Binder design against the unsaturated rhamnogalacturonyl hydrolase YesR-like isoform X1 of Gigantopelta aegis

Target sequence: MGLTLMARLGRALRSTGYVEFVANQCLLFNHYLQDSEDGLVYHGYNDADKHHSCCKWGRANGWSITASVEVLLALQEFKDIMPSKWSGVLKIFQTHASGMLRYQSTDGRWRQVVNESSTYLETSVTAMTLSALSRAVTQGWLDKEKYGPKLDLAWEGLQGVLQADGTVDGVCTGTGIQTCVEDYEKRPTPYLNSRNGGVGSVLHAAVHYYQFKNM

Starting binder: SRSELFEAADEYLEQLYEKIVDDDDDDDDDDQAAEVLKFFLEFIKKMSTMSEDGLEKILSMLADDKDILADFIKTGSLTVDDLEKAIAKM

Computed backbone of the complex, before any changes:
Amino acid sequence: MGLTLMARLGRALRSTGYVEFVANQCLLFNHYLQDSEDGLVYHGYNDADKHHSCCKWGRANGWSITASVEVLLALQEFKDIMPSKWSGVLKIFQTHASGMLRYQSTDGRWRQVVNESSTYLETSVTAMTLSALSRAVTQGWLDKEKYGPKLDLAWEGLQGVLQADGTVDGVCTGTGIQTCVEDYEKRPTPYLNSRNGGVGSVLHAAVHYYQFKNM
Amino acid sequence: SRSELFEAADEYLEQLYEKIVDDDDDDDDDDQAAEVLKFFLEFIKKMSTMSEDGLEKILSMLADDKDILADFIKTGSLTVDDLEKAIAKM
């Protein structure tokens, strides 16, 4: 998702134009992809057919909830100028956070297809979700009493994927939009993705989790 | 603000980690990777308890001495205990 990069750029430049653009893109994206019934997001949308894809892919949900946090951080200094965009994106984020919390596994991790218990536990969605939710609790956007114990559990789950050779287990190679849950479940978790991309996401999650713990 | 400093430190830590991994790009060099990961996780935990002044000093160290720190961490010449002592003097 390029929305995270654009939100960070708008925030760094203190540009109301960039911040307004990314807020509008966040609202539009979630209009098409956020399911009002569970708060989760679909992997993609076909604009020609006016149809979302079949599945709530874990990494797509991780990207989307991360983007929402970045857009909120960018909007934060401009609440007085764009109050409806602030409240709209905040509602989207809190709805998404509630949906993610509903599907957290008993060991604290999230799955390759978030709402499908038959799919494997996936490290990137777990790390991104822990990072985003930890940042949000630190900011006061989520209730610490409700979310804090779930963040603790997620961190314990992530520590369990650390391998003796310094890699992390369970990082999906990535995928385009698929037509069924089975196609997502079959996506491999290759060793190189675990080593090079997976460790970085766990380190980011650790940073944001410990910031929350010591607030 | 403390939050801004912590976000900046996060970015510098990612750069430092990637430098260590890229500089040590050997197919069978797994012995050091576990110790490097353990070092970063413990360091992150320590950073989370620092004051704004402490974070500013850590950021300066990360920005100014990244190549030297990467070498020391990769070779095992710098431990979290060493950094803990330095931080305690801040």

All structures and binding effects here are computed rather than measured, and they may be mistaken.

1. The binder's Glu7 forms a salt bridge with the target's Arg135, while in the second helix Asp31 makes no lasting contact and Ala34 grazes target residues 164–166. Is Glu7→Asp with Asp31→Lys and Ala34→Gly a predicted gain, a loss or neutral? A gain, and this variant becomes the working design. Asp7 pairs with both Arg11 and Arg135 of the target, which may help, though the three replacements cannot be judged separately.

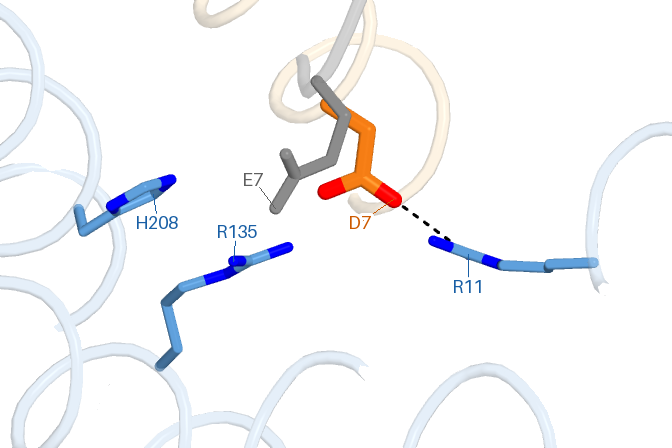
Glu7→Asp near the target's Arg11, Arg135 and His208, with the old side chain gray, the new one orange and target residues blue. Here and below, any dashes link polar atoms that lie close in one sampled model; some don't hold up in repeat predictions, and the text doesn't count them.

2. Lys45 rests against the target's Tyr210, while Glu35 and Phe72 have no steady contact. Before Glu35→Arg, Lys45→Glu and Phe72→Gln are ordered, are they expected to hurt binding? No, they help, and all are carried forward. Glu45 still lies on Tyr210, so that contact tolerates either charge. Asp7 loses its bridge to the target's Arg11, but Ser3 gains hydrogen bonds to the target's Gln211, possibly securing the start of the first helix.

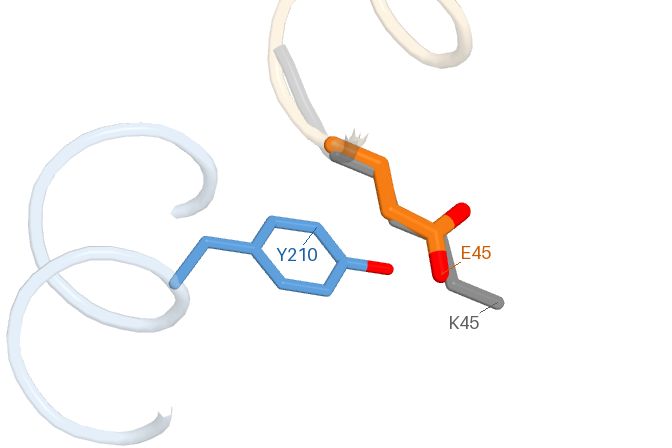
Lys45→Glu beside the target's Tyr210.

3. Neither Leu13, in the first helix, nor the loop residue Asp26 steadily touches the target. Would Leu13→Lys with Asp26→Asn be worth keeping? No, predicted binding declines sharply, and no reliable binding arrangement emerges. Lost contacts cannot explain this, but a charge at position 13 may disturb the binder's core or suit the nearby hydrophobic target surface poorly.

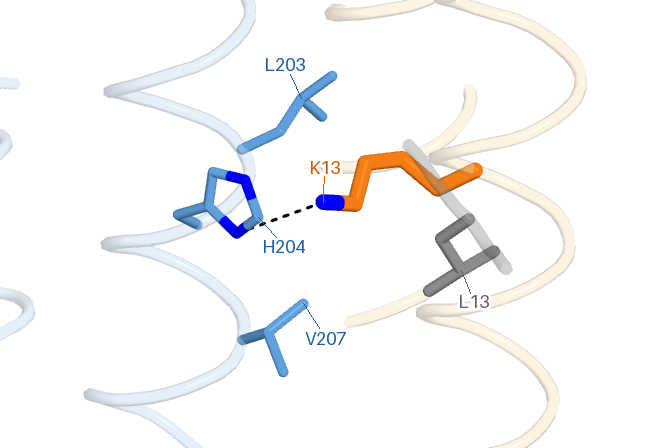
Leu13→Lys near the target's Leu203, His204 and Val207.

4. Asp10 hydrogen-bonds to the target's His204 and His208, Leu37 lies against its Gly166, and Glu45 against its Tyr210. Do Asp10→Ser, Leu37→Ile and Glu45→Leu amount to a modelled gain, a loss or neither? A large loss. The binder shifts: Ser10 bonds to the target's Gln211, Ile37 meets its Val199 and Leu203, and Ser3 loses its hydrogen bonds, though Leu45 stays on Tyr210. A small, neutral serine may be unable to anchor the helix at the histidines.

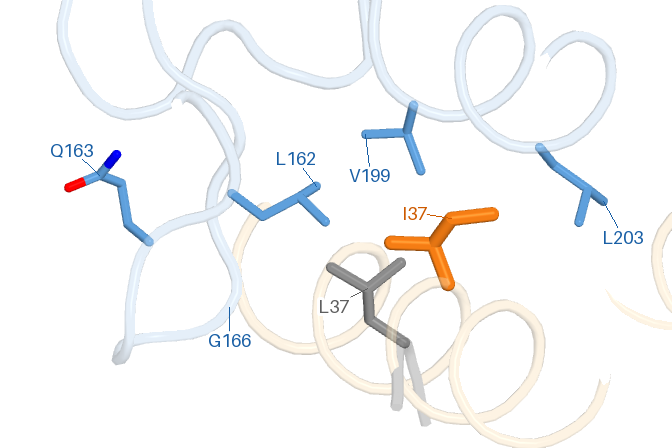
Leu37→Ile with the target's Leu162, Gln163, Gly166, Val199 and Leu203.

5. Ala33 brushes the target's Asp165 and Gly166, Ile44 covers its Ala206, Val207 and Tyr210, and Glu45 also meets Tyr210. Would ordering Ala33→Leu, Ile44→Gln and Glu45→Asp mean weaker predicted binding? Yes, much weaker, and the binder cannot be placed with confidence. Putting polar glutamine on a hydrophobic patch is one plausible cause, and crowding by Leu33 is another.

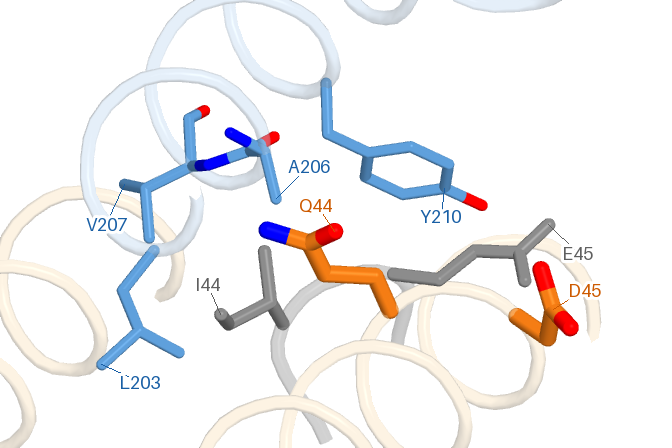
Ile44→Gln and Glu45→Asp by the target's Leu203, Ala206, Val207 and Tyr210.

6. The binder's Glu11, in the first helix, and Asp27, in the loop, make no lasting target contact. If Glu11→Ala and Asp27→Pro were adopted, would they be worth keeping? Yes, computed binding improves, and this becomes the working design. Pro27 only skims the target's Arg195, and Glu14 even loses its hydrogen bond to the target's His204, so contacts do not explain the gain. Alanine may steady the helix, and proline may stiffen the loop.

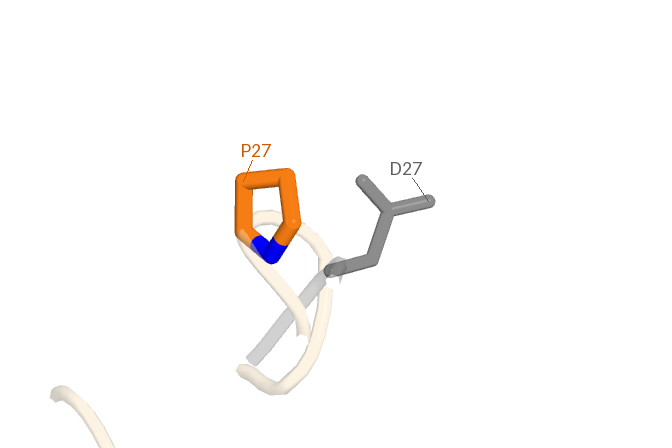
Asp27→Pro, with no target residue near enough to draw.

7. Asp10 bonds to both target histidines and nestles against His204 and Val207. Leu13 grazes Val207, and Ile44 spans the target's Leu203, Ala206, Val207 and Tyr210. Is Asp10→Glu with Leu13→Ile and Ile44→Val a predicted gain, a loss or neutral? A large loss. Glu10 keeps both hydrogen bonds but no longer lies against His204, Ile13 has no steady contact, and Val44 reaches only Ala206 and Val207. Even conservative replacements seem to loosen the fit.

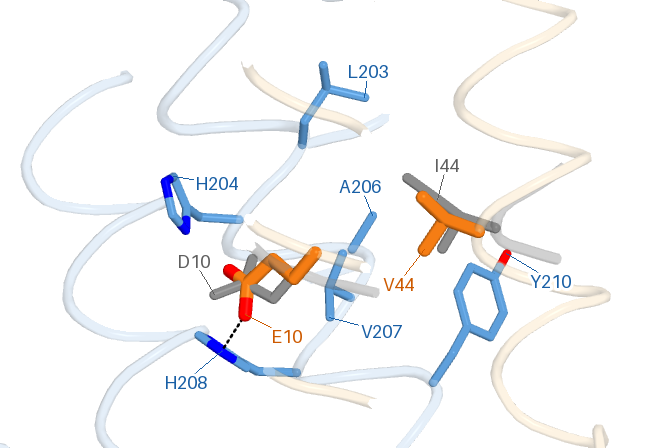
Asp10→Glu and Ile44→Val with the target's Leu203, His204, Ala206, Val207, His208 and Tyr210.

8. Phe40 and Leu41 both press on the target's Leu203, Leu41 also meets its Leu162, and Asp10 holds the histidines. Before Asp10→Ser, Phe40→Asn and Leu41→Tyr are ordered, should we expect binding to suffer? Yes, severely in the prediction, which finds no dependable complex. Asparagine removes a hydrophobic ring, tyrosine may be too bulky, and serine lacks aspartate's charge, so any of them could contribute.

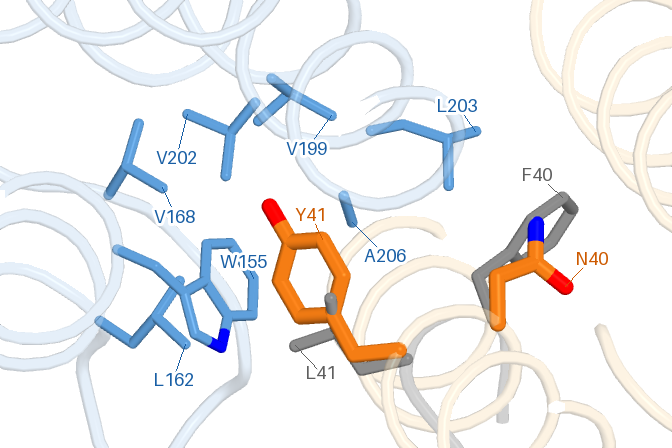
Leu41→Tyr and Phe40→Asn near target residues including Trp155, Leu162, Val199 and Leu203.

9. Asp10 bridges the target's His204 and His208, and Leu41 its Leu162 and Leu203. Would Asp10→Glu with Leu41→Ile be worth adopting? No, modelled binding falls steeply. Glu10 loses the His208 bond, and Ile41 leaves both leucines for the target's Trp155. Isoleucine branches closer to the backbone, so it may fit this spot poorly despite being equally hydrophobic.

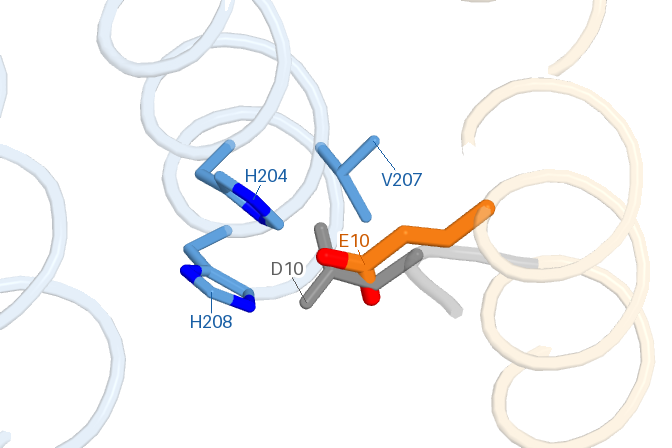
Asp10→Glu beside the target's His204, Val207 and His208.

10. With Asp10 on the target's histidines and Ile44 on its hydrophobic patch, are Asp10→Glu and Ile44→Val alone a computed gain, a loss or neutral? A large loss, so the earlier drop does not require Leu13→Ile. Glu10 lets go of the target's His204, and Val44 of its Leu203 and Ala206. Valine, one carbon smaller, probably covers the patch less fully.

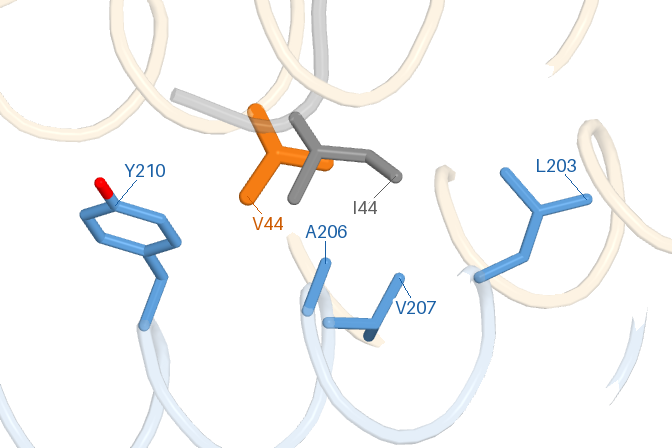
Ile44→Val with the target's Leu203, Ala206, Val207 and Tyr210.

11. Asp30 sits against the target's like-charged Asp165, Leu41 against its Leu162 and Leu203, and Glu45 against its Tyr210. Would an order for Asp30→His, Leu41→Ile and Glu45→Gly cost predicted binding? Yes, a great deal. His30 moves to the target's Leu192, Ile41 again turns to its Trp155, and Gly45 hardly reaches Tyr210. Ser48 also loses its bond to the target's Asn214. Any relief from charge repulsion seems outweighed by poorer packing or a glycine-weakened helix.

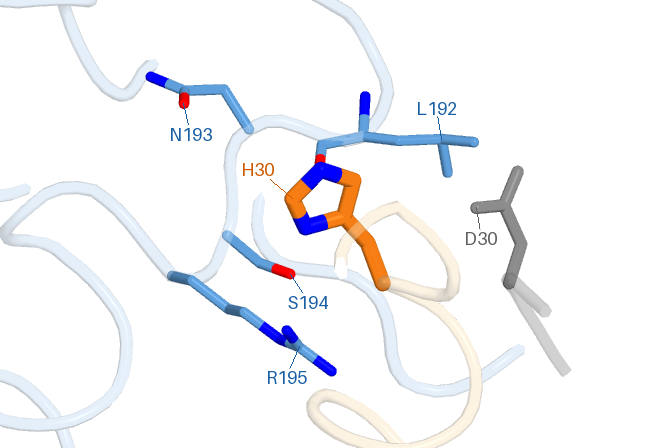
Asp30→His near the target's Leu192, Asn193, Ser194 and Arg195, with the old binder overlaid on the new pose.

12. Arg2 brushes the target's Asn214, and Ser48 hydrogen-bonds to it. If Arg2→Asp and Ser48→Gly were adopted, would they earn their place? No, predicted binding declines. Asp2 has no steady contact, and Gly48 lacks the hydroxyl for the bond. Ser3 also loses a bond to the target's Gln211, suggesting that these polar contacts at the edge are useful.

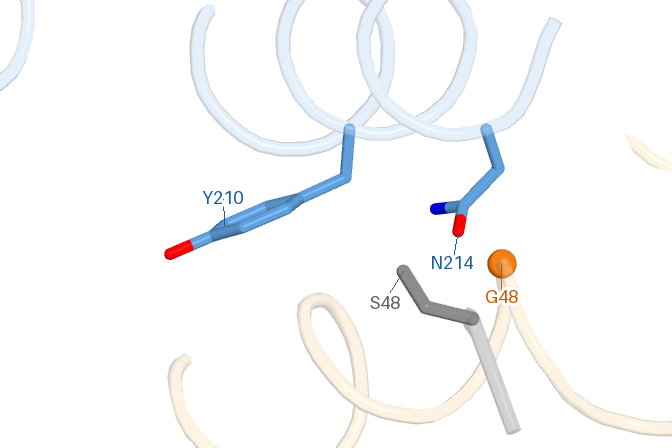
Ser48→Gly by the target's Tyr210 and Asn214.

13. Asp10 engages the target's two histidines, whereas the loop residue Asp24 has no lasting contact. Is Asp10→Glu with Asp24→Val a modelled gain, a loss or neutral? A large loss. Glu10 rests on the target's Val207 but bonds to neither histidine, and Val24 just skims the target's Arg195. Glutamate's extra length is the likely problem, since every variant carrying Glu10 fares much worse, although it is never tested alone.

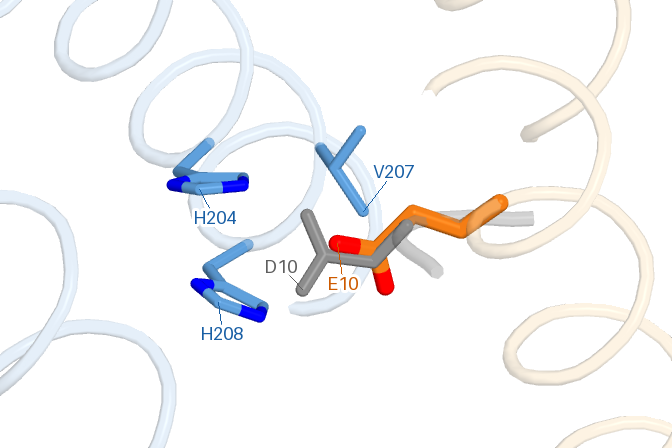
Asp10→Glu near the target's His204, Val207 and His208.

14. Ala33 grazes the target's Asp165, Gly166 and Arg195, Leu41 meets its Leu162 and Leu203, and Glu45 its Tyr210. Before Ala33→Asn, Leu41→Val and Glu45→Ile are ordered, are they predicted to harm binding? Yes, greatly, and no trustworthy placement is found. Valine may fall short of the two leucines, and all three new residues favor a helix less than those they replace.

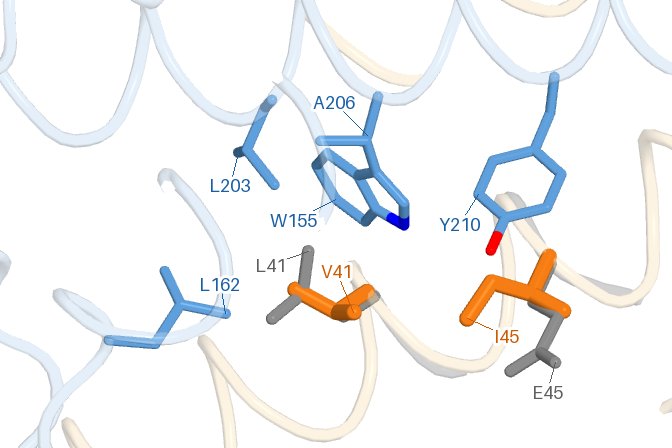
Leu41→Val and Glu45→Ile with the target's Trp155, Leu162, Leu203, Ala206 and Tyr210.

15. Phe6 lies against the target's Tyr210, Gln211 and Asn214, Glu14 lies against its His204, and Asp24 has no steady contact. Would Phe6→Tyr, Glu14→Asp and Asp24→Val be worth keeping? No, computed binding declines. Asp14 gains a hydrogen bond to His204, but Tyr6 leaves Asn214 and Ser48 loses its bond there. Asp10 and Phe40 also slip off the target's Val207 and Leu203, respectively. One new bond apparently cannot make up for the looser fit.

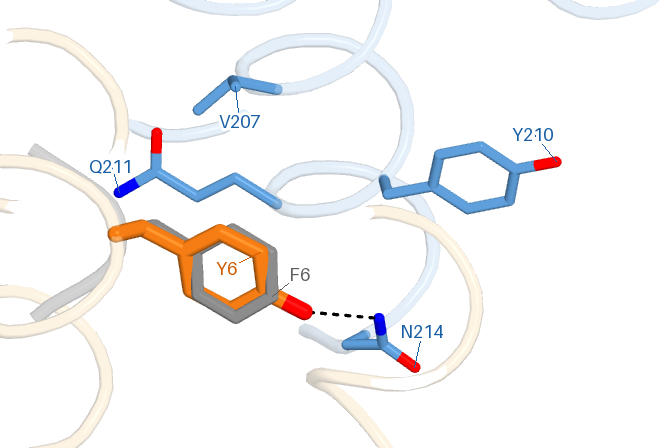
Phe6→Tyr with the target's Val207, Tyr210, Gln211 and Asn214.

The best design is variant 6, which has a confidently modelled interface and is predicted to bind far better than the start. It carries Glu7→Asp, Glu11→Ala, Asp27→Pro, Asp31→Lys, Ala34→Gly, Glu35→Arg, Lys45→Glu and Phe72→Gln.

Final binder: SRSELFDAADAYLEQLYEKIVDDDDDPDDDKQAGRVLKFFLEFIEKMSTMSEDGLEKILSMLADDKDILADQIKTGSLTVDDLEKAIAKM

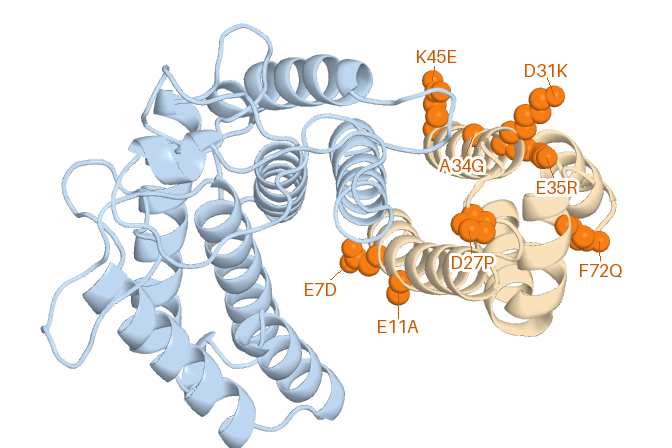
The final complex, with the target pale blue, the binder pale orange and side chains that differ from the start as orange spheres.

The predictions favor a binder whose first two helices fit closely over the target's helix from Val199 to Asn214. The hydrophobic center is covered by the binder's Tyr17, Phe40, Leu41 and Ile44, which all meet the target's Leu203, while Leu37 rests on its Gly166. Shape appears to matter, with leucine preferred at 41 and isoleucine at 44.

On the polar side, they favor a short carboxylate, Asp10, at the target's His204 and His208. At the edge, Ser3 and Asp7 bond to the target's Gln211 and Ser48 to its Asn214, while Phe6 and Glu45 lie against its Tyr210.

Because replacements always come in groups, the cautions are inferences. The predictions argue against lengthening or neutralizing Asp10, shrinking or adding polarity to the hydrophobic contacts, putting a charge at 13, enlarging Ala33, and using glycine at 45 or 48. The gains come from variants that keep the central residues and adjust their surroundings.